# Designing a minibinder against a PadR family regulator

The surface that the binder covers on this target, the transcription regulator PadR N-terminal domain-containing protein, spans helices, loops and strands. The helices present glutamates alongside leucines and a tryptophan. A loop contributes histidine, proline and phenylalanine, while the strands carry tyrosine, valine, glutamine and positively charged side chains.

Target sequence: MEDKVLRKLFLGFIQIHILHHASEHPIFGLWMLEELKEHGYNISAGTLYPILHSMEADGLLRKEEQNVDGKIRKYYSTTEKGASVLKEARLKAYELFKEIKE

The binder has 92 residues and meets this surface with its second and third helices.

Starting design: MDELKKRLDKLDKLLEKLEKKDPSKISKKEARELRRVFRKALDEQVKELRKNAANPDSEEGQKALKKANKYYDEVEKAYYRKERILKAVEAQ

Structure prediction before any mutation:
């Protein structure tokens, strides 16, 4: 059973992954699920998709919707605000790692 | 035939083969191959999304987006088929 503190930390790390990948190319939910799994995160669509929506609502991601045969496709890209957040997050993650590595 | 469709056709054949097997008889090599083949299809879809992002208003960029969209449902279905197989194997 996953610890409550670790779950909160991992959700934060996941948002950094999202900002990074969405800054390199448009992403979609399923792509991000597979990418996170390769990094060892076990996250469901039910958890990830609300995170993407919240990040878009906060102005960190922009969303592009495509209607294909009545189905909505959602692509996300990192905004300038999101890129600024990512830059600061990277610096803090590096500083944290240096302090606690061993 | 485009590269994305080609990858998806290969993926579908592999999925059909593995779905017929008892999960206890699916080897680690086969599980790694399934992940690899799925990832290659994803990479082709991302390549089209990168082309679109580079020149979104161009004819080339719009064609790339249409191609990525055309196969979206097939990729999504393949993802869940792959996950079902791999989770069953892990339960062994």
């Amino acid at each position: 059973m996953e610890d409550k503190v670790l779950r909160k930390l991992f959700l934060g790390f996941i948002q950094i992954h999202i900002l990074h990948h969405a800054s390199e190319h448009p992403i979609f939910g399923l792509w991000m699920l597979e990418e996170l799994k390769e990094h060892g995160y076990n996250i469901s669509a039910g958890t990830l998709y609300p995170i993407l929506h919240s990040m878009e609502a906060d102005g960190l991601l922009r969303k592009e919707e495509q209607n294909v045969d009545g189905k909505i496709r959602k692509y996300y890209s990192t905004t300038e605000k999101g890129a600024s957040v990512l830059k600061e997050a990277r610096l803090k993650a590096y500083e944290l790692f240096k302090e606690i590595k061993e | 035939m485009d590269e994305l469709k080609k990858r998806l056709d290969k993926l579908d054949k592999l999925l059909e083969k593995l779905e017929k097997k008892d999960p206890s008889k699916i080897s680690k090599k086969e599980a790694r191959e399934l992940r690899r083949v799925f990832r290659k299809a994803l990479d082709e879809q991302v390549k089209e999304l990168r082309k679109n992002a580079a020149n979104p208003d161009s004819e080339e960029g719009q064609k790339a987006l249409k191609k990525a969209n055309k196969y979206y449902d097939e990729v999504e279905k393949a993802y869940y088929r792959k996950e079902r197989i791999l989770k069953a194997v892990e339960a062994q």

All structures here are computed, and every outcome is an assessment of a predicted interface rather than a measurement. Each variant makes one change to the best design so far, the incumbent, and is compared with it.

## A68D

What happens when aspartate replaces alanine in the binder's helix 3? A68D is predicted to destabilize the complex and is dropped. The alanine only grazes target Y75, yet with aspartate the binder can no longer be placed reliably. A plausible cause is the cost of drawing a charge out of water next to an aromatic ring.

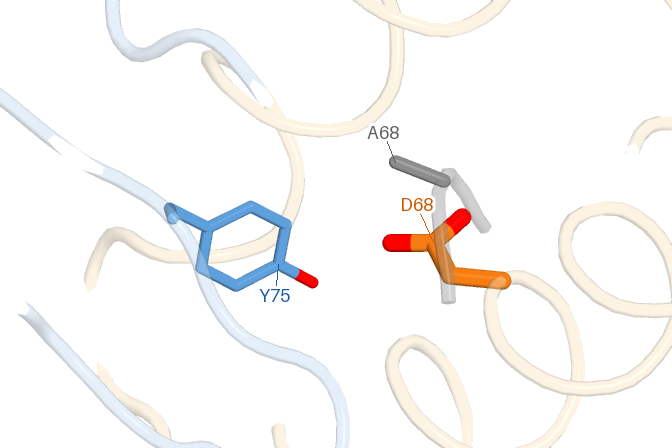
A68D beside target Y75, with the old side chain in gray, the new one in orange and the target residue in blue. Each close-up shows one of several predicted models, with close polar atoms joined by dashes; the text goes by what most predictions agree on, which may be fewer bonds.

## N69K

How does lysine fare one position along? N69K is computed to be strongly unfavorable, so the starting design stays. The binder's asparagine rests against target Q66, V68 and Y75 and hydrogen bonds to Y75, whereas the variant has no dependable bound arrangement. Lysine may bring its positive charge too near target R73.

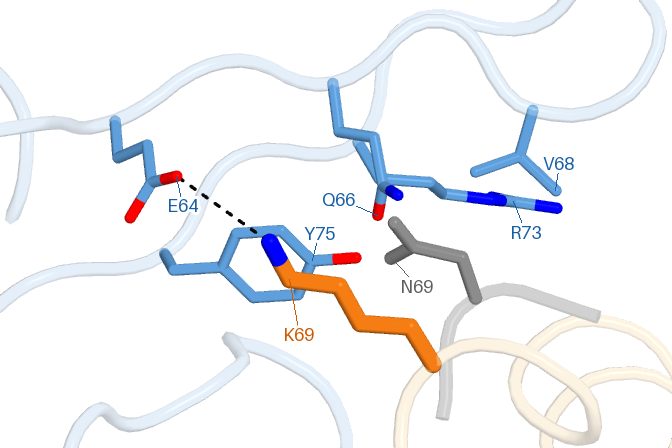
N69K with target E64, Q66, V68, R73 and Y75.

## Y72H

Does it matter if a tyrosine in helix 3 becomes histidine? Y72H is predicted to be neutral and is not adopted. Tyrosine touches target F28, R73 and Y75, and histidine keeps F28 and R73. The smaller ring apparently does most of the same work.

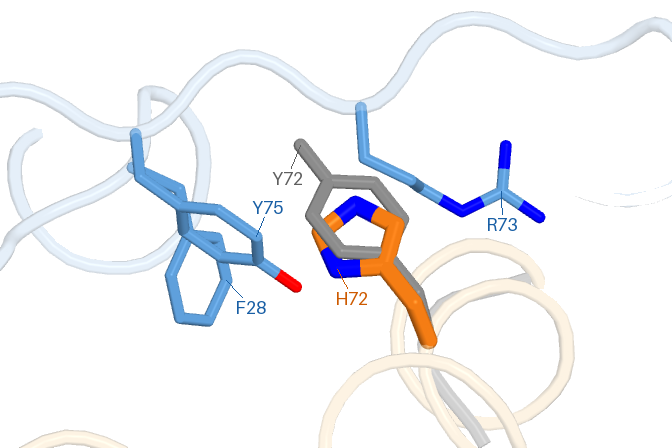
Y72H with target F28, R73 and Y75.

## Y80H

What about the same exchange farther along the helix? Y80H performs about as well as the incumbent in silico and is set aside. Tyrosine just brushes target Y49, and histidine finds no lasting partner. Binder Y79 also loses its hydrogen bond to target K37, and binder K82 approaches that like charge, with little net effect.

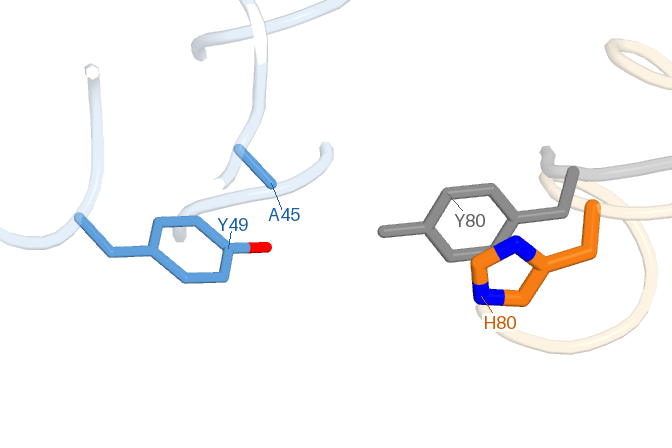
Y80H near target A45 and Y49.

## A88K

What does a positive charge do near the binder's C terminus? A88K is predicted to be tolerated, with no gain to displace the incumbent. Neither side chain at this helix 3 position keeps contact with the target, which probably explains the indifference.

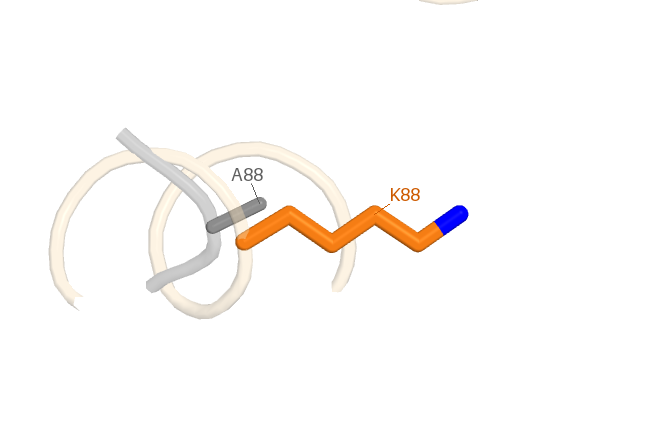
A88K, with no target residue close enough to be drawn.

## Y79F

What follows from removing a tyrosine hydroxyl in helix 3? The prediction for Y79F is neutral, and tyrosine stays. The original residue lies against target L30, L33 and E34 and hydrogen bonds to K37. Phenylalanine retains only the leucines, and binder A53 parts from target P26. This suggests that covering the leucines matters more than the hydrogen bond.

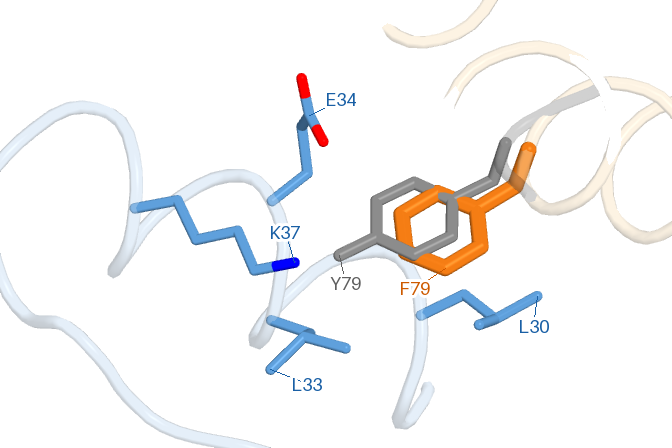
Y79F with target L30, L33, E34 and K37.

## K82W

How does the complex respond when a lysine in helix 3 becomes tryptophan? K82W is predicted to be highly damaging and is discarded. Lysine forms a salt bridge with target E34, while the variant's position on the target is uncertain. Tryptophan cannot supply that charge, and its bulk may also fit poorly.

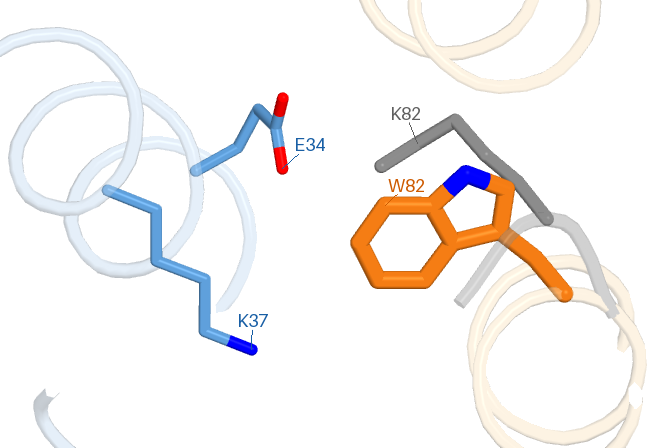
K82W with target E34 and K37.

## L65F

Does an aromatic ring in place of leucine make a difference earlier in helix 3? L65F is computed to be neither favorable nor unfavorable, so leucine remains. Phenylalanine keeps the contact with target Q66 and adds Y75.

Around it, binder L49 loses target Y75, binder A53 shifts from target P26 to H25, and binder N69 gives up target V68 while gaining a backbone hydrogen bond with R73. Binder K82 also nears the like charge of target K37. The gains and losses seem to cancel.

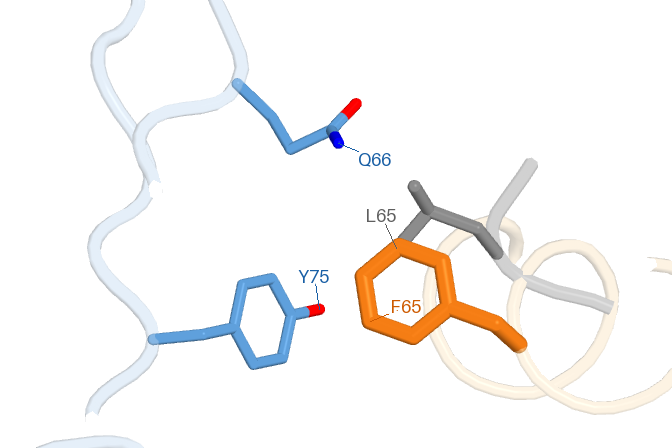
L65F with target Q66 and Y75.

## A53I

What comes of enlarging an alanine in helix 2 to isoleucine? A53I underperforms in silico and is not kept. Both residues touch target P26, and the variant even adds a salt bridge from binder R35 to target E34. The contacts do not explain the decline.

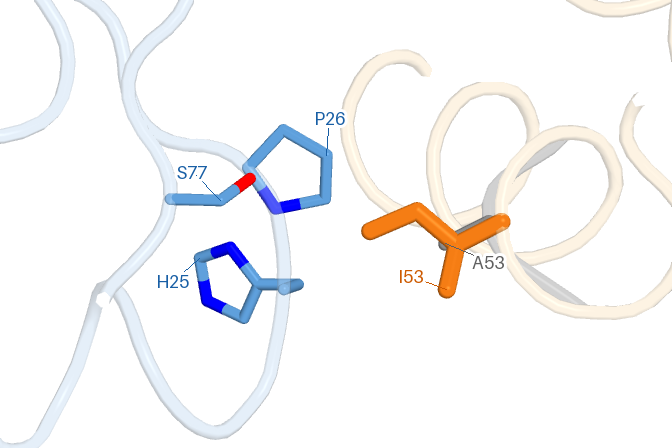
A53I with target H25, P26 and S77.

## L49R

And if arginine replaces a leucine one turn earlier? L49R is predicted to be deleterious, leaving the incumbent in place. Leucine nestles among target P26, F28 and Y75. Arginine keeps P26 and Y75 and forms a salt bridge with E64, but loses F28. An ion pair competes with water for its partners, and here it probably fails to repay the lost hydrophobic contact.

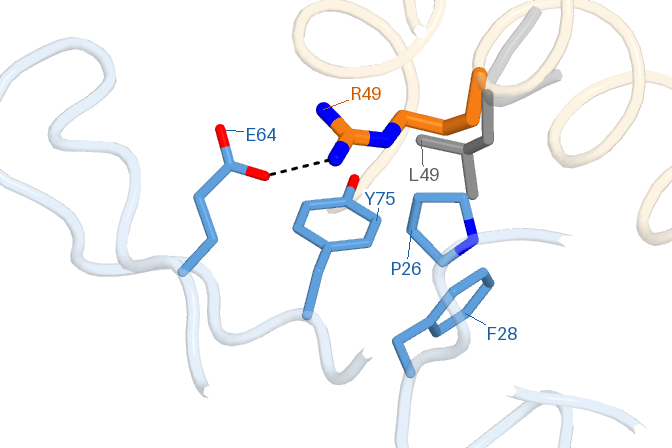
L49R with target P26, F28, E64 and Y75.

## N69Y

How does tyrosine compare with asparagine at binder position 69? N69Y is predicted to stabilize the complex, and this variant becomes the incumbent. Asparagine's contacts with target Q66 and V68 and its hydrogen bond to Y75 give way to a ring that lies against R73 and Y75 and hydrogen bonds to the backbone of K74.

Target Y75 also gains a hydrogen bond from binder N52 and a contact with binder L65, while losing binder Y72. Farther off, binder Y79 loses its hydrogen bond to target K37. A broad, uncharged ring seems to suit the strands better than either asparagine or lysine.

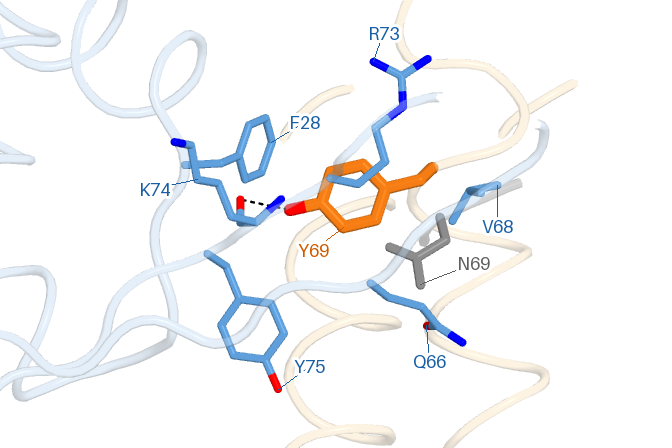
N69Y with target F28, Q66, V68, R73, K74 and Y75.

## F38I

What is the effect of exchanging phenylalanine for isoleucine in helix 2? F38I is predicted to be advantageous and is carried forward with N69Y. Phenylalanine presses against target E34, which isoleucine hardly reaches. Meanwhile binder D43 gains a hydrogen bond to target W31, binder V46 meets target F28, and binder Y79 meets target E34. Removing the ring may let the neighboring residues settle more closely.

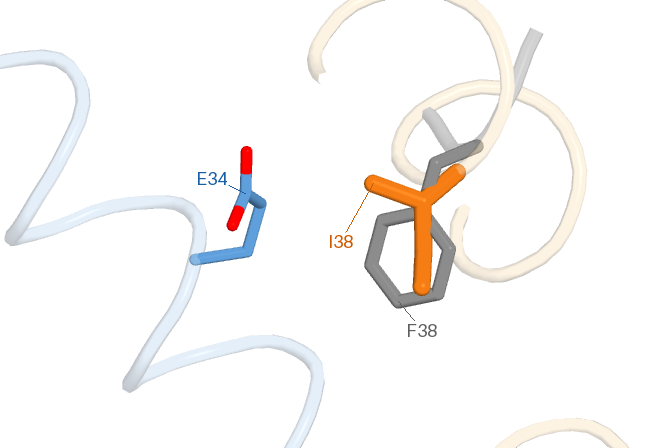
F38I beside target E34.

## D73F

Suppose an aspartate in helix 3 becomes phenylalanine: what then? D73F is predicted to destabilize the complex greatly and is rejected. Aspartate forms salt bridges with target K71 and R73, whereas phenylalanine simply lies against them and V68.

Binder A53 and Y69 gain some packing, but the hydrogen bonds from binder N52 to target Y75 and from binder Y69 to the target K74 backbone disappear, as does the packing of binder E83 against target K37. The added nonpolar contact is probably a poor substitute for complementary charge.

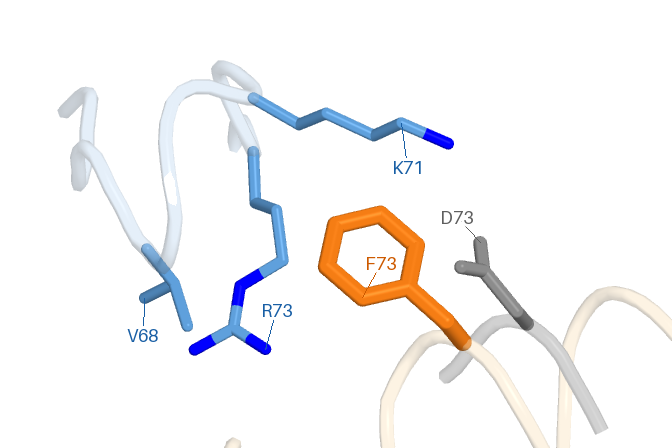
D73F with target V68, K71 and R73.

## V46P

How does proline do in place of valine within helix 2? V46P underperforms by a wide margin in silico, so valine stays. Valine touches target H25, F28 and W31, and the variant yields no trustworthy binding geometry. Proline lacks the amide hydrogen needed for helical hydrogen bonding, so it likely distorts this central stretch.

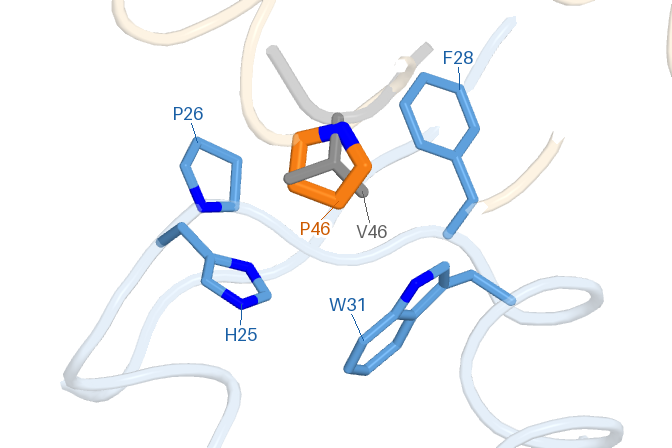
V46P with target H25, P26, F28 and W31.

## Y69F

What happens if the tyrosine at binder position 69 loses its hydroxyl? Y69F is predicted to be beneficial and joins F38I in the new incumbent. Just before this change, tyrosine contacts target V68 and R73 and hydrogen bonds to the K74 backbone. Phenylalanine forfeits that bond but touches V68, R73 and Y75.

Binder A53 gains target P26, while hydrogen bonds from binder R50 to the target E24 backbone and from binder N52 to target Y75 are lost. The ring thus appears to be the useful part of tyrosine, perhaps fitting more freely without a hydroxyl to satisfy.

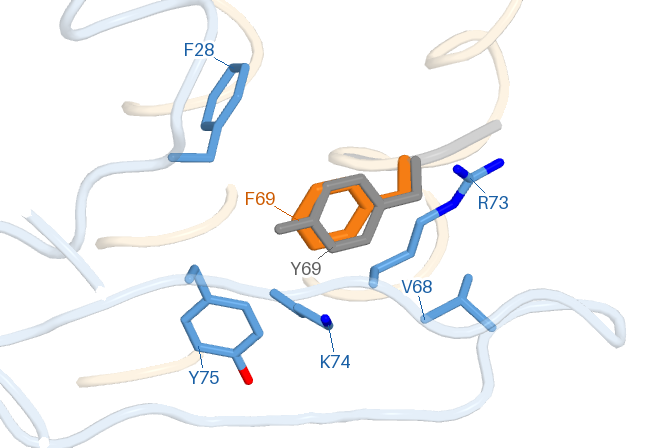
Y69F with target F28, V68, R73, K74 and Y75.

## L65N

What does a small polar side chain do at binder position 65? L65N is computed to be unfavorable and is dropped. Leucine now covers target Q66, V68 and Y75, while asparagine packs only against Q66 and hydrogen bonds to Y75. Binder F69 gains target F28, but binder Y72 loses target L30. Since phenylalanine is tolerated here in the starting design, the position seems to prefer a nonpolar side chain.

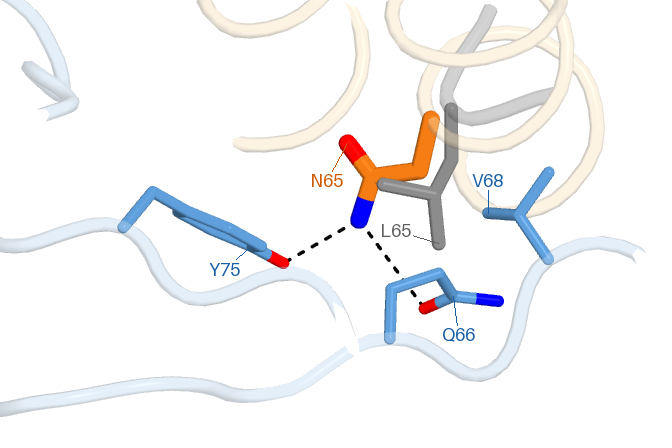
L65N with target Q66, V68 and Y75.

## R50H

Does swapping arginine for histidine in helix 2 shift the balance? R50H is predicted to be neutral, and the incumbent stands. Either residue leans on target H25, which may be all this position needs to do. A new salt bridge between binder K66 and target D69 brings no evident net benefit.

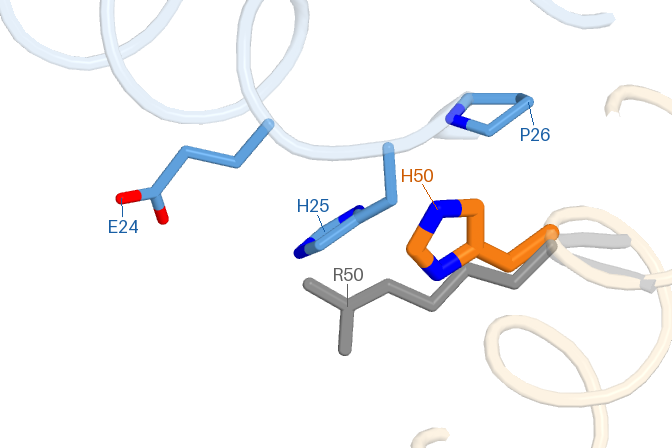
R50H with target E24, H25 and P26.

## The final design: F38I and N69F

The best design carries F38I and N69F, the latter reached by way of tyrosine. It far outperforms the starting design in silico, and its interface is predicted with confidence.

Final sequence: MDELKKRLDKLDKLLEKLEKKDPSKISKKEARELRRVIRKALDEQVKELRKNAANPDSEEGQKALKKAFKYYDEVEKAYYRKERILKAVEAQ

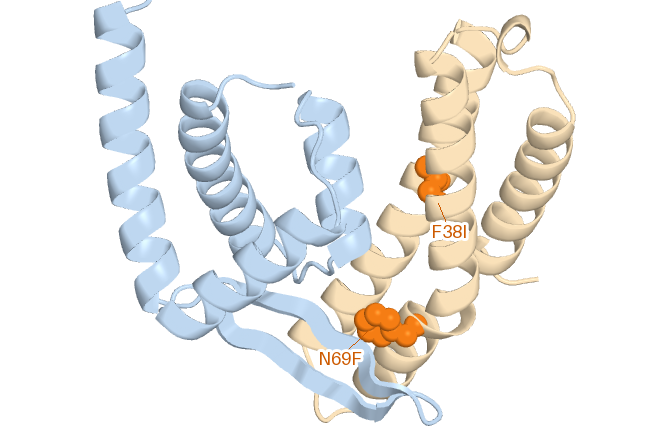
The whole final complex, with the target in pale blue, the binder in pale orange and the side chains changed by F38I and N69F as orange spheres.

## What this target wants from a binder

The predictions favor a largely nonpolar center. On helix 2, binder L42, V46 and L49 cover the patch around target P26, F28 and W31, and isoleucine is preferred to phenylalanine at nearby position 38. On helix 3, they favor a hydrophobic residue at 65 and an aromatic ring at 69, with phenylalanine the best of those tried against target V68, R73 and Y75. Rings at binder positions 72 and 79 cover target F28, L30 and L33, and their hydroxyls appear dispensable.

Around that center, the modelled interface pairs opposite charges: binder D73 with target K71 and R73, and binder K82 with target E34. Binder R39 also pairs with target E35 and E38, and binder E83 with target K37, although no variant tests these.

The predictions argue against replacing the binder's charges at 73 and 82 with aromatic rings, and against proline at 46, arginine at 49, isoleucine at 53, asparagine at 65, aspartate at 68 and lysine at 69. In the center of this interface, they tend to favor well-fitted nonpolar contact over an extra hydrogen bond or salt bridge.